Scientist: The target is a CoA-binding domain-containing protein from Chloroflexota.

Target sequence: MLQAKTIAVVGISEREDRASNYVSDYMQSEGYKIYPVNPNIDGWFGLKSHESIEDVPGKVDIVDVFRRSSNVMPVAKDAVAAGAKVLWLQQGIVNYEAAAFALNKGLTVVMDSCIMVEHKSMKLGL

Starting binder: NKLYDEVKEEVKTANTPESLQKLSKLLVLFPAEIEKKGSSKKTKREYKRFKRIQIRRVFRLLQ

Predicted starting complex, target first:
Amino acid sequence: MLQAKTIAVVGISEREDRASNYVSDYMQSEGYKIYPVNPNIDGWFGLKSHESIEDVPGKVDIVDVFRRSSNVMPVAKDAVAAGAKVLWLQQGIVNYEAAAFALNKGLTVVMDSCIMVEHKSMKLGL
Amino acid sequence: NKLYDEVKEEVKTANTPESLQKLSKLLVLFPAEIEKKGSSKKTKREYKRFKRIQIRRVFRLLQ
Repeated sequence: MLQAKTIAVVGISEREDRASNYVSDYMQSEGYKIYPVNPNIDGWFGLKSHESIEDVPGKVDIVDVFRRSSNVMPVAKDAVAAGAKVLWLQQGIVNYEAAAFALNKGLTVVMDSCIMVEHKSMKLGL
Repeated sequence: NKLYDEVKEEVKTANTPESLQKLSKLLVLFPAEIEKKGSSKKTKREYKRFKRIQIRRVFRLLQ
């Protein structure tokens, strides 16, 4: 692979005490390209925040979701439409209907998991 | 469970997008049953193992 892997982070926050902030900071430090996606903020540490996944200028490998479980289905639809490979629902976020929808459209779905924790675990061989 | 049996065999030998899809589908269906308990300790360990396999494959496929 000659290109960095890309993560569209839906519901990203600039607040340092929020998982959506420090998890995204960790993944960026590990070499992933972050596309902030949150209509409620203008930017994320110098990066433009896009209103939706469709506005992201480039391919999206992972859609990383920090939204209430009841609001996941629209994100899953957007992830499918954008041609994402993975729909990742962060820890505490569970939506079986959205997961089934994305799976039926060919996406891989990871649910109720922190991508930072799992990435650290993989690097340590655990 | 037919899906369970398929996944159990495929994780031994296959590392394909199709096998990852089946594994992912299994993991979506099982969390609710794990929460109900019963002989749940053994089921929880199997779920954790399958989830670890899924996640390792996800990161490898993104390489």

All structures and outcomes here are computed, not measured.

Binder Phe30, in helix 2, has no steady target contact. Does Phe30Leu send predicted binding up or down, or leave it flat?

Colleague: Flat. Leucine makes no lasting contact either, so the starting binder remains the parent sequence.

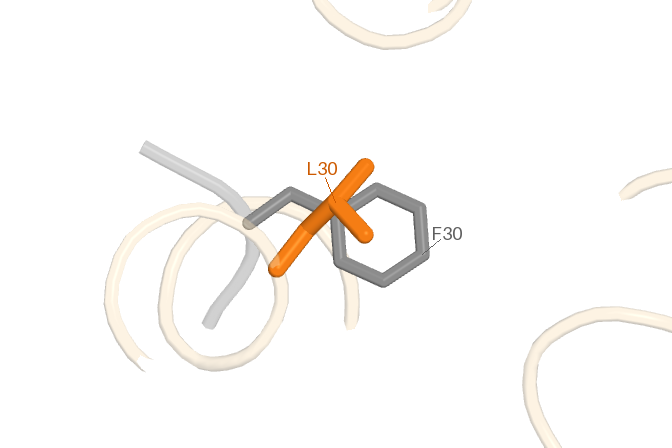
Phe30Leu, old side chain gray and new orange, with no target residue (blue in close-ups) near enough to draw. The close-ups each come from a single predicted structure, whose polar contacts are dashed; only those that persist from model to model count as bonds in the text.

Scientist: Phe59, in helix 3, nestles among target Trp88, Ile115, Glu118, His119 and Met122. Should Phe59Gln strengthen or weaken binding?

Colleague: It's predicted to weaken it greatly. No reliable pose emerges, probably because a polar amide cannot replace an aromatic ring in this largely hydrophobic pocket.

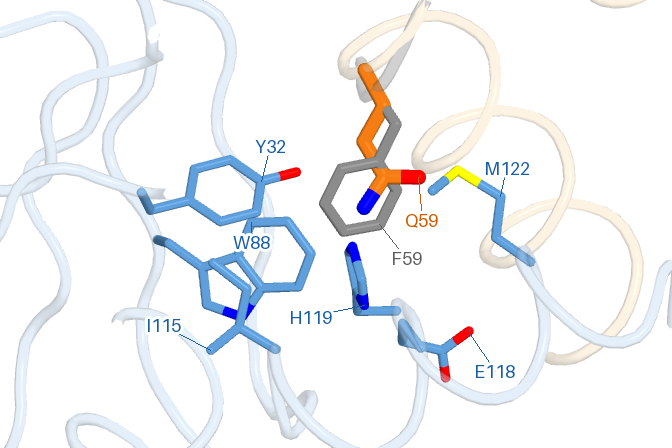
Phe59Gln with target Tyr32, Trp88, Ile115, Glu118, His119 and Met122.

Scientist: Lys25, in helix 2, grazes target Leu103. How does Lys25His compare with the parent sequence?

Colleague: It probably underperforms. Histidine brushes target Asn104 instead. Helix 3 gains contacts, but binder Leu20, Gln21 and Val28 lose some, suggesting that helix 2 sits less well.

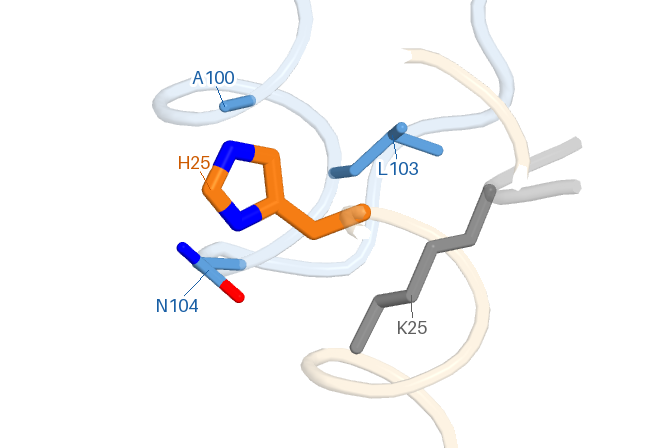
Lys25His with target Ala100, Leu103 and Asn104.

Scientist: Ala32, in helix 2, has no regular target partner. Does Ala32Lys change the binder's hold?

Colleague: Not really, by prediction. Lysine reaches target Tyr96, but that contact apparently adds little.

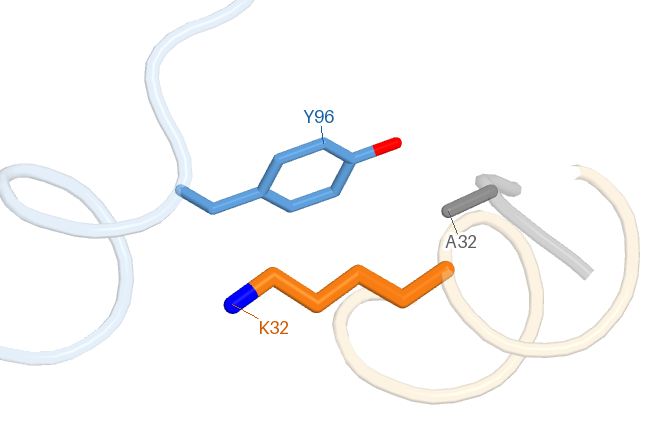
Ala32Lys with target Tyr96.

Scientist: Gln21, in helix 2, hydrogen-bonds to target Leu103's backbone, while Ile55, in helix 3, rests against target Trp88, Val110 and Glu118. Gln21Ser/Ile55Tyr: up, down or flat?

Colleague: Predicted binding is sharply down, with no dependable pose. Tyrosine may be too bulky, or serine too short to reach, but this candidate cannot separate them.

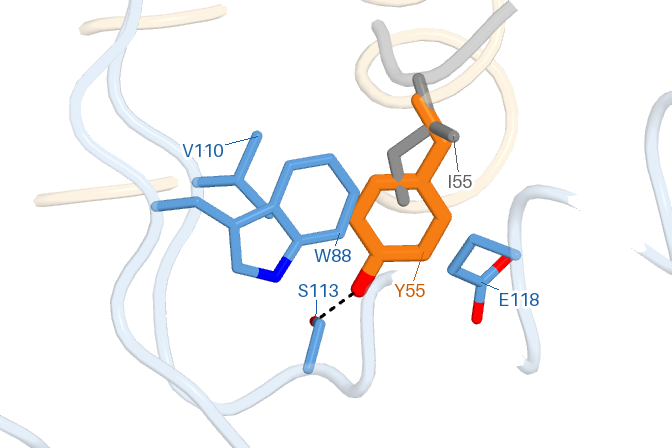
Ile55Tyr with target Trp88, Val110, Ser113 and Glu118.

Scientist: Leu20, in helix 2, leans on target Thr108, and binder Phe59 fills its pocket. Is Leu20Met/Phe59Ile expected to bind more strongly or weakly?

Colleague: More weakly, in the predictions. Methionine only skims Thr108. Isoleucine keeps target Glu118, His119 and Met122 but misses Trp88 and Ile115. It may underfill the pocket, though either edit could be responsible.

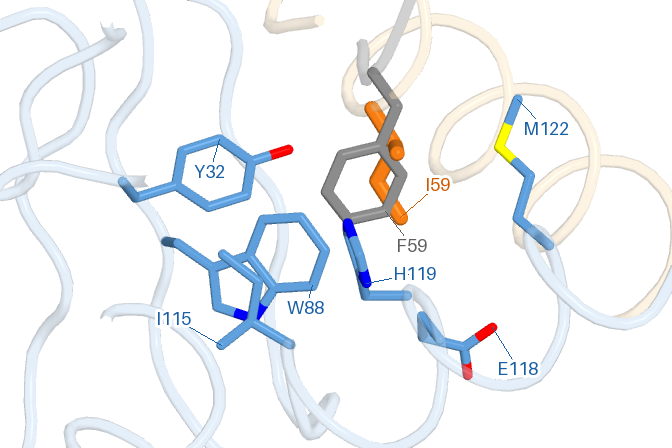
Phe59Ile with target Tyr32, Trp88, Ile115, Glu118, His119 and Met122.

Scientist: Gly38 sits in a binder loop, without steady target contact. How do you rate Gly38Lys?

Colleague: It likely falls short of the parent sequence. Lysine finds no partner either, so contacts don't explain this. Perhaps the loop needs glycine's flexibility.

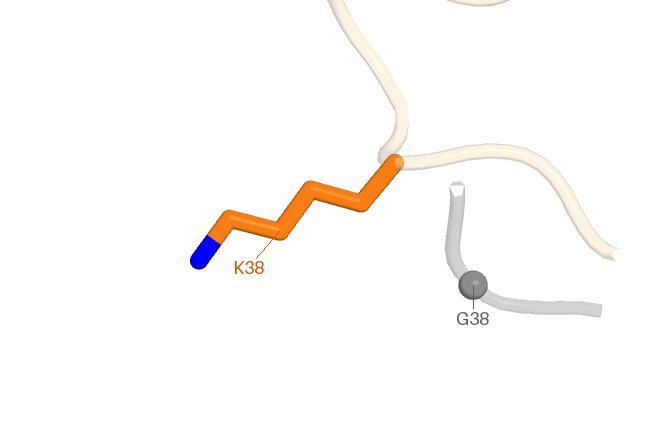
Gly38Lys, with the old binder laid onto the new pose and no target residue nearby.

Scientist: Pro31, in helix 2, lies against target Tyr96, while Leu61, in helix 3, lacks a consistent contact. Does Pro31Ala/Leu61Ala hold on any differently?

Colleague: Yes, it's predicted to hold far better, and it becomes the parent sequence. Ala31's backbone hydrogen-bonds to Tyr96, while Ala61 stays unengaged. Binder Ala32 now meets Tyr96, Gln21 meets target Gly106, and Ser24 bonds to target Val109's backbone, although Leu20 eases off Thr108. Removing proline may let helix 2 settle against the target, but neither edit can take sole credit.

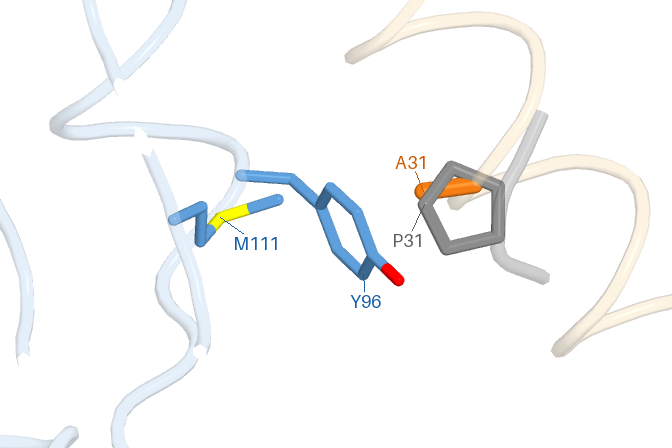
Pro31Ala with target Tyr96 and Met111.

Scientist: Binder Leu20 now only grazes target Thr108. Which way does Leu20Gln move predicted binding?

Colleague: It stays flat. Glutamine grazes Thr108 too, and binder Ser24 settles against it. Position 20 seems too peripheral to need a hydrophobic side chain.

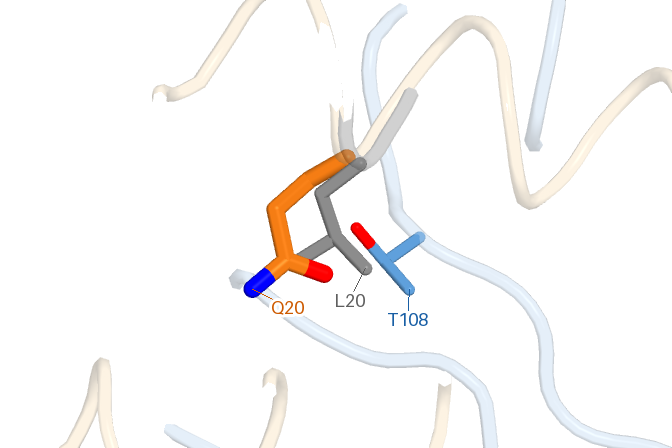
Leu20Gln with target Thr108.

Scientist: Binder Ala31 has that backbone bond to target Tyr96. Would Ala31Ile strengthen or weaken binding?

Colleague: Neither; predicted binding is about the same. Isoleucine packs against Tyr96, but binder Glu35 loses its hydrogen bond and packing there, possibly an even trade.

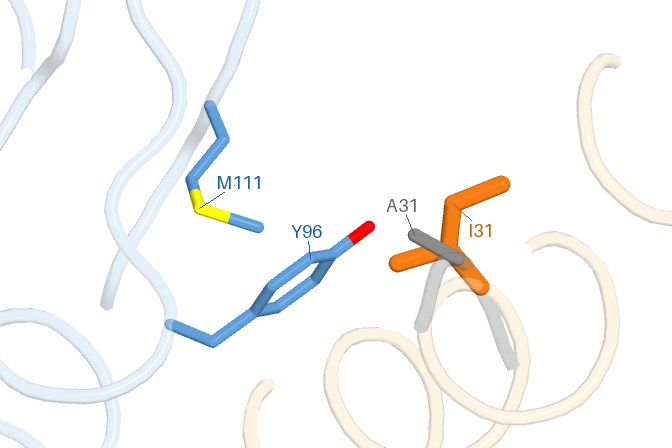
Ala31Ile with target Tyr96 and Met111.

Scientist: Binder Gln21 bonds to the backbones of target Leu103 and Leu107 and touches Gly106. Lys36, also in helix 2, has no steady partner. How does Gln21Arg/Lys36Ser compare?

Colleague: It probably matches the parent sequence. Arginine keeps only the Gly106 contact and serine makes none, suggesting those hydrogen bonds are dispensable.

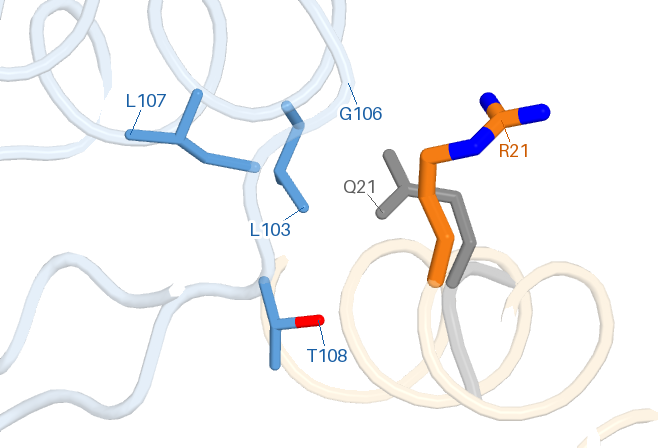
Gln21Arg with target Leu103, Gly106, Leu107 and Thr108.

Scientist: Lys51, in helix 3, hydrogen-bonds to target Ser113 and the backbones of Met111 and Asp112. With Gln21's bonds also at stake, does Gln21Asp/Lys51His alter the hold?

Colleague: Not appreciably, as modelled. Aspartate just brushes target Leu103, and histidine skims Val110, Met111 and Ser113. Binder Ser24 loses its backbone bond, while Leu62 gains target Val86. The contacts don't explain why these losses cost so little.

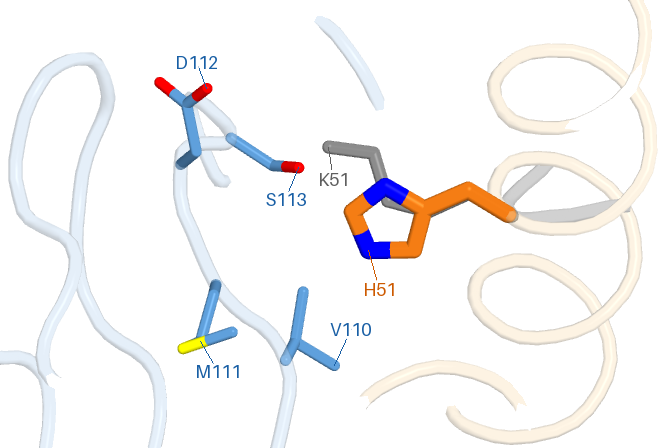
Lys51His with target Val110, Met111, Asp112 and Ser113.

Scientist: Arg52, in helix 3, forms a salt bridge with target Glu118 and a hydrogen bond with Ser121. Up, down or flat for Arg52Gln?

Colleague: Computed binding is flat. Glutamine hardly reaches Glu118. The salt bridge may be worth little because water competes for both charges.

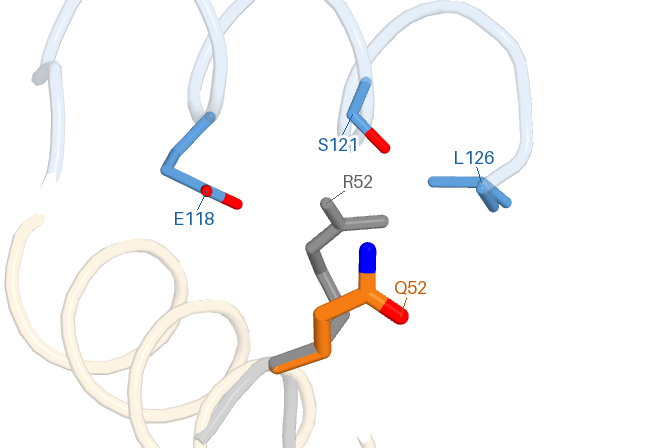
Arg52Gln with target Glu118, Ser121 and Leu126.

Scientist: Gln54, in helix 3, hydrogen-bonds to target Val109's backbone. Is Gln54Leu predicted to strengthen or weaken binding?

Colleague: It's predicted to strengthen it, and this candidate becomes the parent sequence. Leucine lightly touches target Thr108, Val109 and Val110, and binder Ser24 gains packing against Thr108. A nonpolar side chain may be cheaper to bury beside this strand than an amide, though such light contacts leave the reason uncertain.

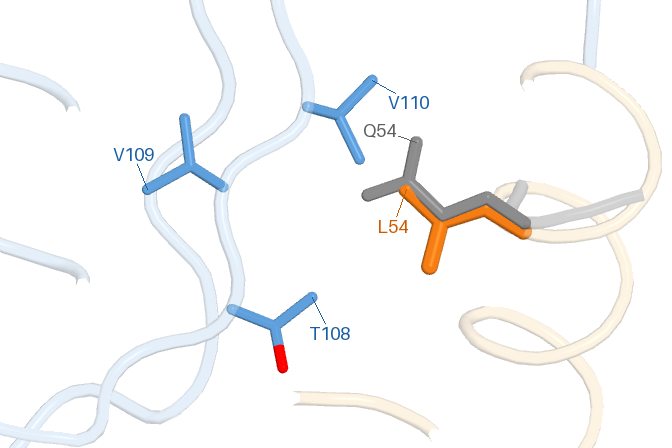
Gln54Leu with target Thr108, Val109 and Val110.

Scientist: Ser24, in helix 2, touches target Thr108 and bonds to Val109's backbone, and binder Ile55 still meets target Trp88, Val110 and Glu118. How does Ser24Val/Ile55Leu fare?

Colleague: It probably underperforms the parent sequence by a wide margin. Leucine keeps the same partners, while valine lies against target Leu103 and Val109 without the hydrogen bond. Binder Val28 loses target Ala99 and Leu103, and Lys51 loses its bond to target Met111. Valine may displace helix 2, or leucine's different branching may fit poorly.

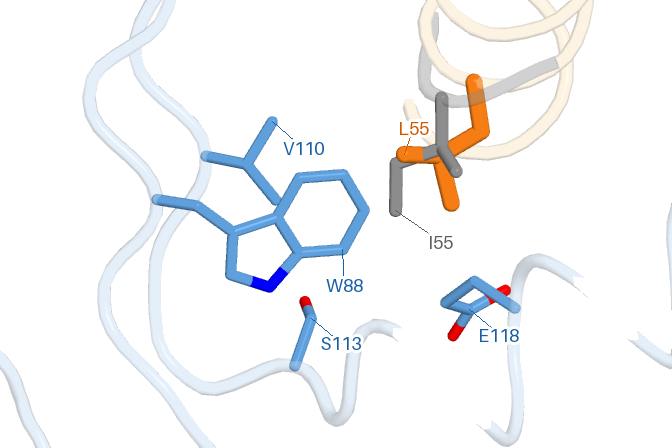
Ile55Leu with target Trp88, Val110, Ser113 and Glu118.

Scientist: Binder Gln21 currently bonds to target Leu103's backbone and touches Gly106. Does Gln21Asn change the grip?

Colleague: The expected grip is much as before. Asparagine keeps both contacts and adds a bond to target Leu107's backbone, so the shorter amide appears to serve equally well.

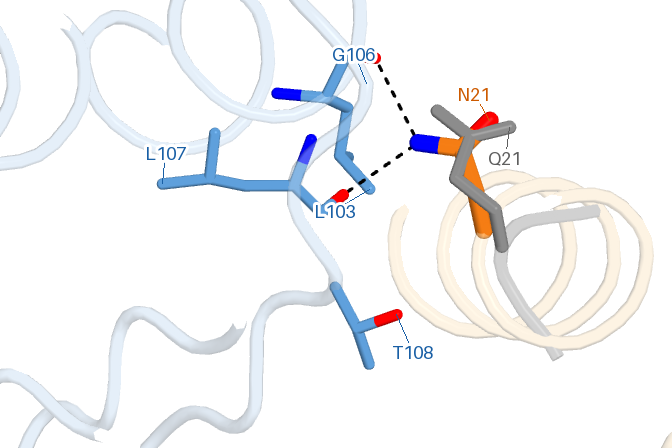
Gln21Asn with target Leu103, Gly106, Leu107 and Thr108.

Scientist: Glu10, in helix 1, makes no sustained target contact. Is Glu10Ile up, down or flat?

Colleague: Flat, by prediction. Isoleucine also stays off the target. Bonds from binder Arg56 to target Ser121 and binder Leu62 to target Lys5 drop out, apparently at little cost.

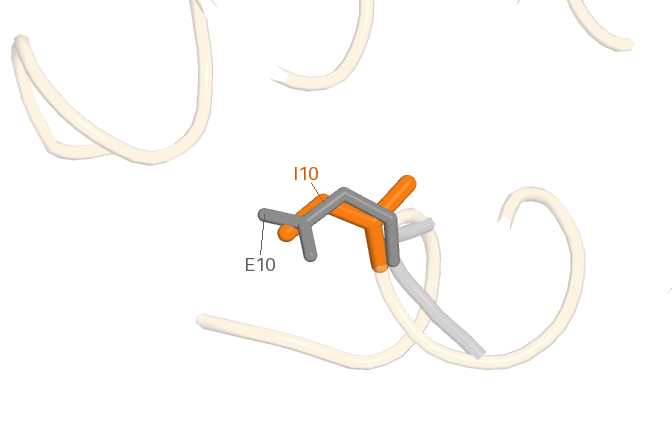
Glu10Ile, with no target residue near enough to draw.

Scientist: Glu35, in helix 2, touches and hydrogen-bonds to target Tyr96. Should Glu35Asp bind more strongly or weakly?

Colleague: Neither; predicted binding holds about level. Aspartate preserves both interactions, presumably because its carboxylate still reaches the tyrosine.

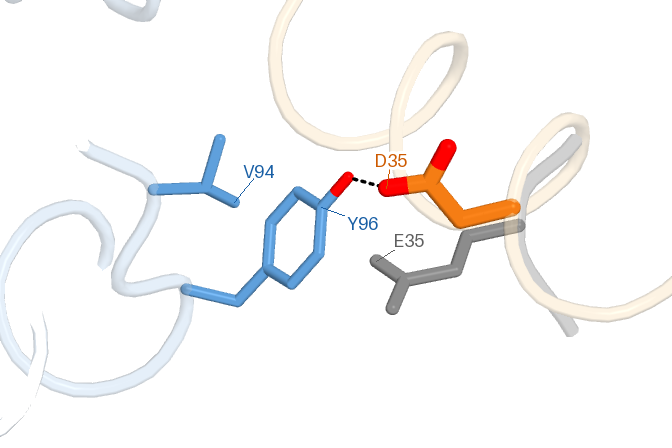
Glu35Asp with target Val94 and Tyr96.

Scientist: Which design comes out best overall?

Colleague: The one carrying Pro31Ala/Gln54Leu/Leu61Ala. It is predicted to be far better than the start, with a confidently modelled interface.

Final binder: NKLYDEVKEEVKTANTPESLQKLSKLLVLFAAEIEKKGSSKKTKREYKRFKRILIRRVFRALQ

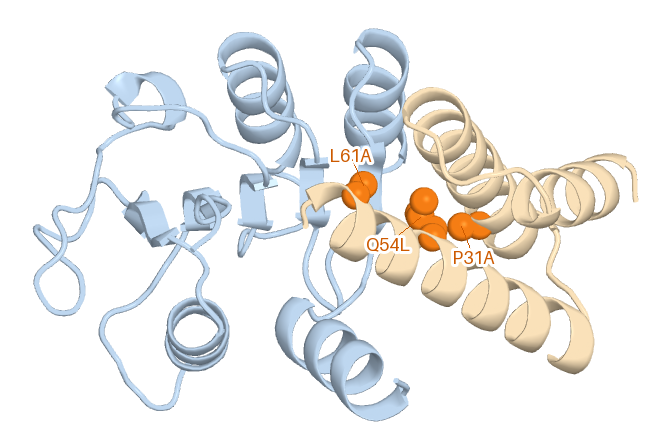
The final complex, target pale blue and binder pale orange, with the Pro31Ala/Gln54Leu/Leu61Ala side chains as orange spheres.

Scientist: What does this target want from a binder?

Colleague: The predictions favor a hydrophobic face on helix 3: aromatic Phe59 in the pocket by target Trp88 and Ile115, Ile55 against target Val110, Val58 against target Val86, and Leu62 against target Ile62. Leucine is preferred to glutamine at binder position 54.

On helix 2, they favor small, polar Ser24 at target Val109's backbone, nonpolar Val28 against target Ala99 and Leu103, and alanine or isoleucine at 31, beside target Tyr96. The gain from replacing Pro31 is seen only together with Leu61Ala. Binder positions 21, 51 and 52 tolerate losing their polar bonds.

The predictions argue against glutamine at 59, histidine at 25 and lysine at 38. They also disfavor Gln21Ser/Ile55Tyr, Leu20Met/Phe59Ile and Ser24Val/Ile55Leu. The blame within those pairs is unresolved, so the cautious choice is to keep Ser24, Ile55 and Phe59.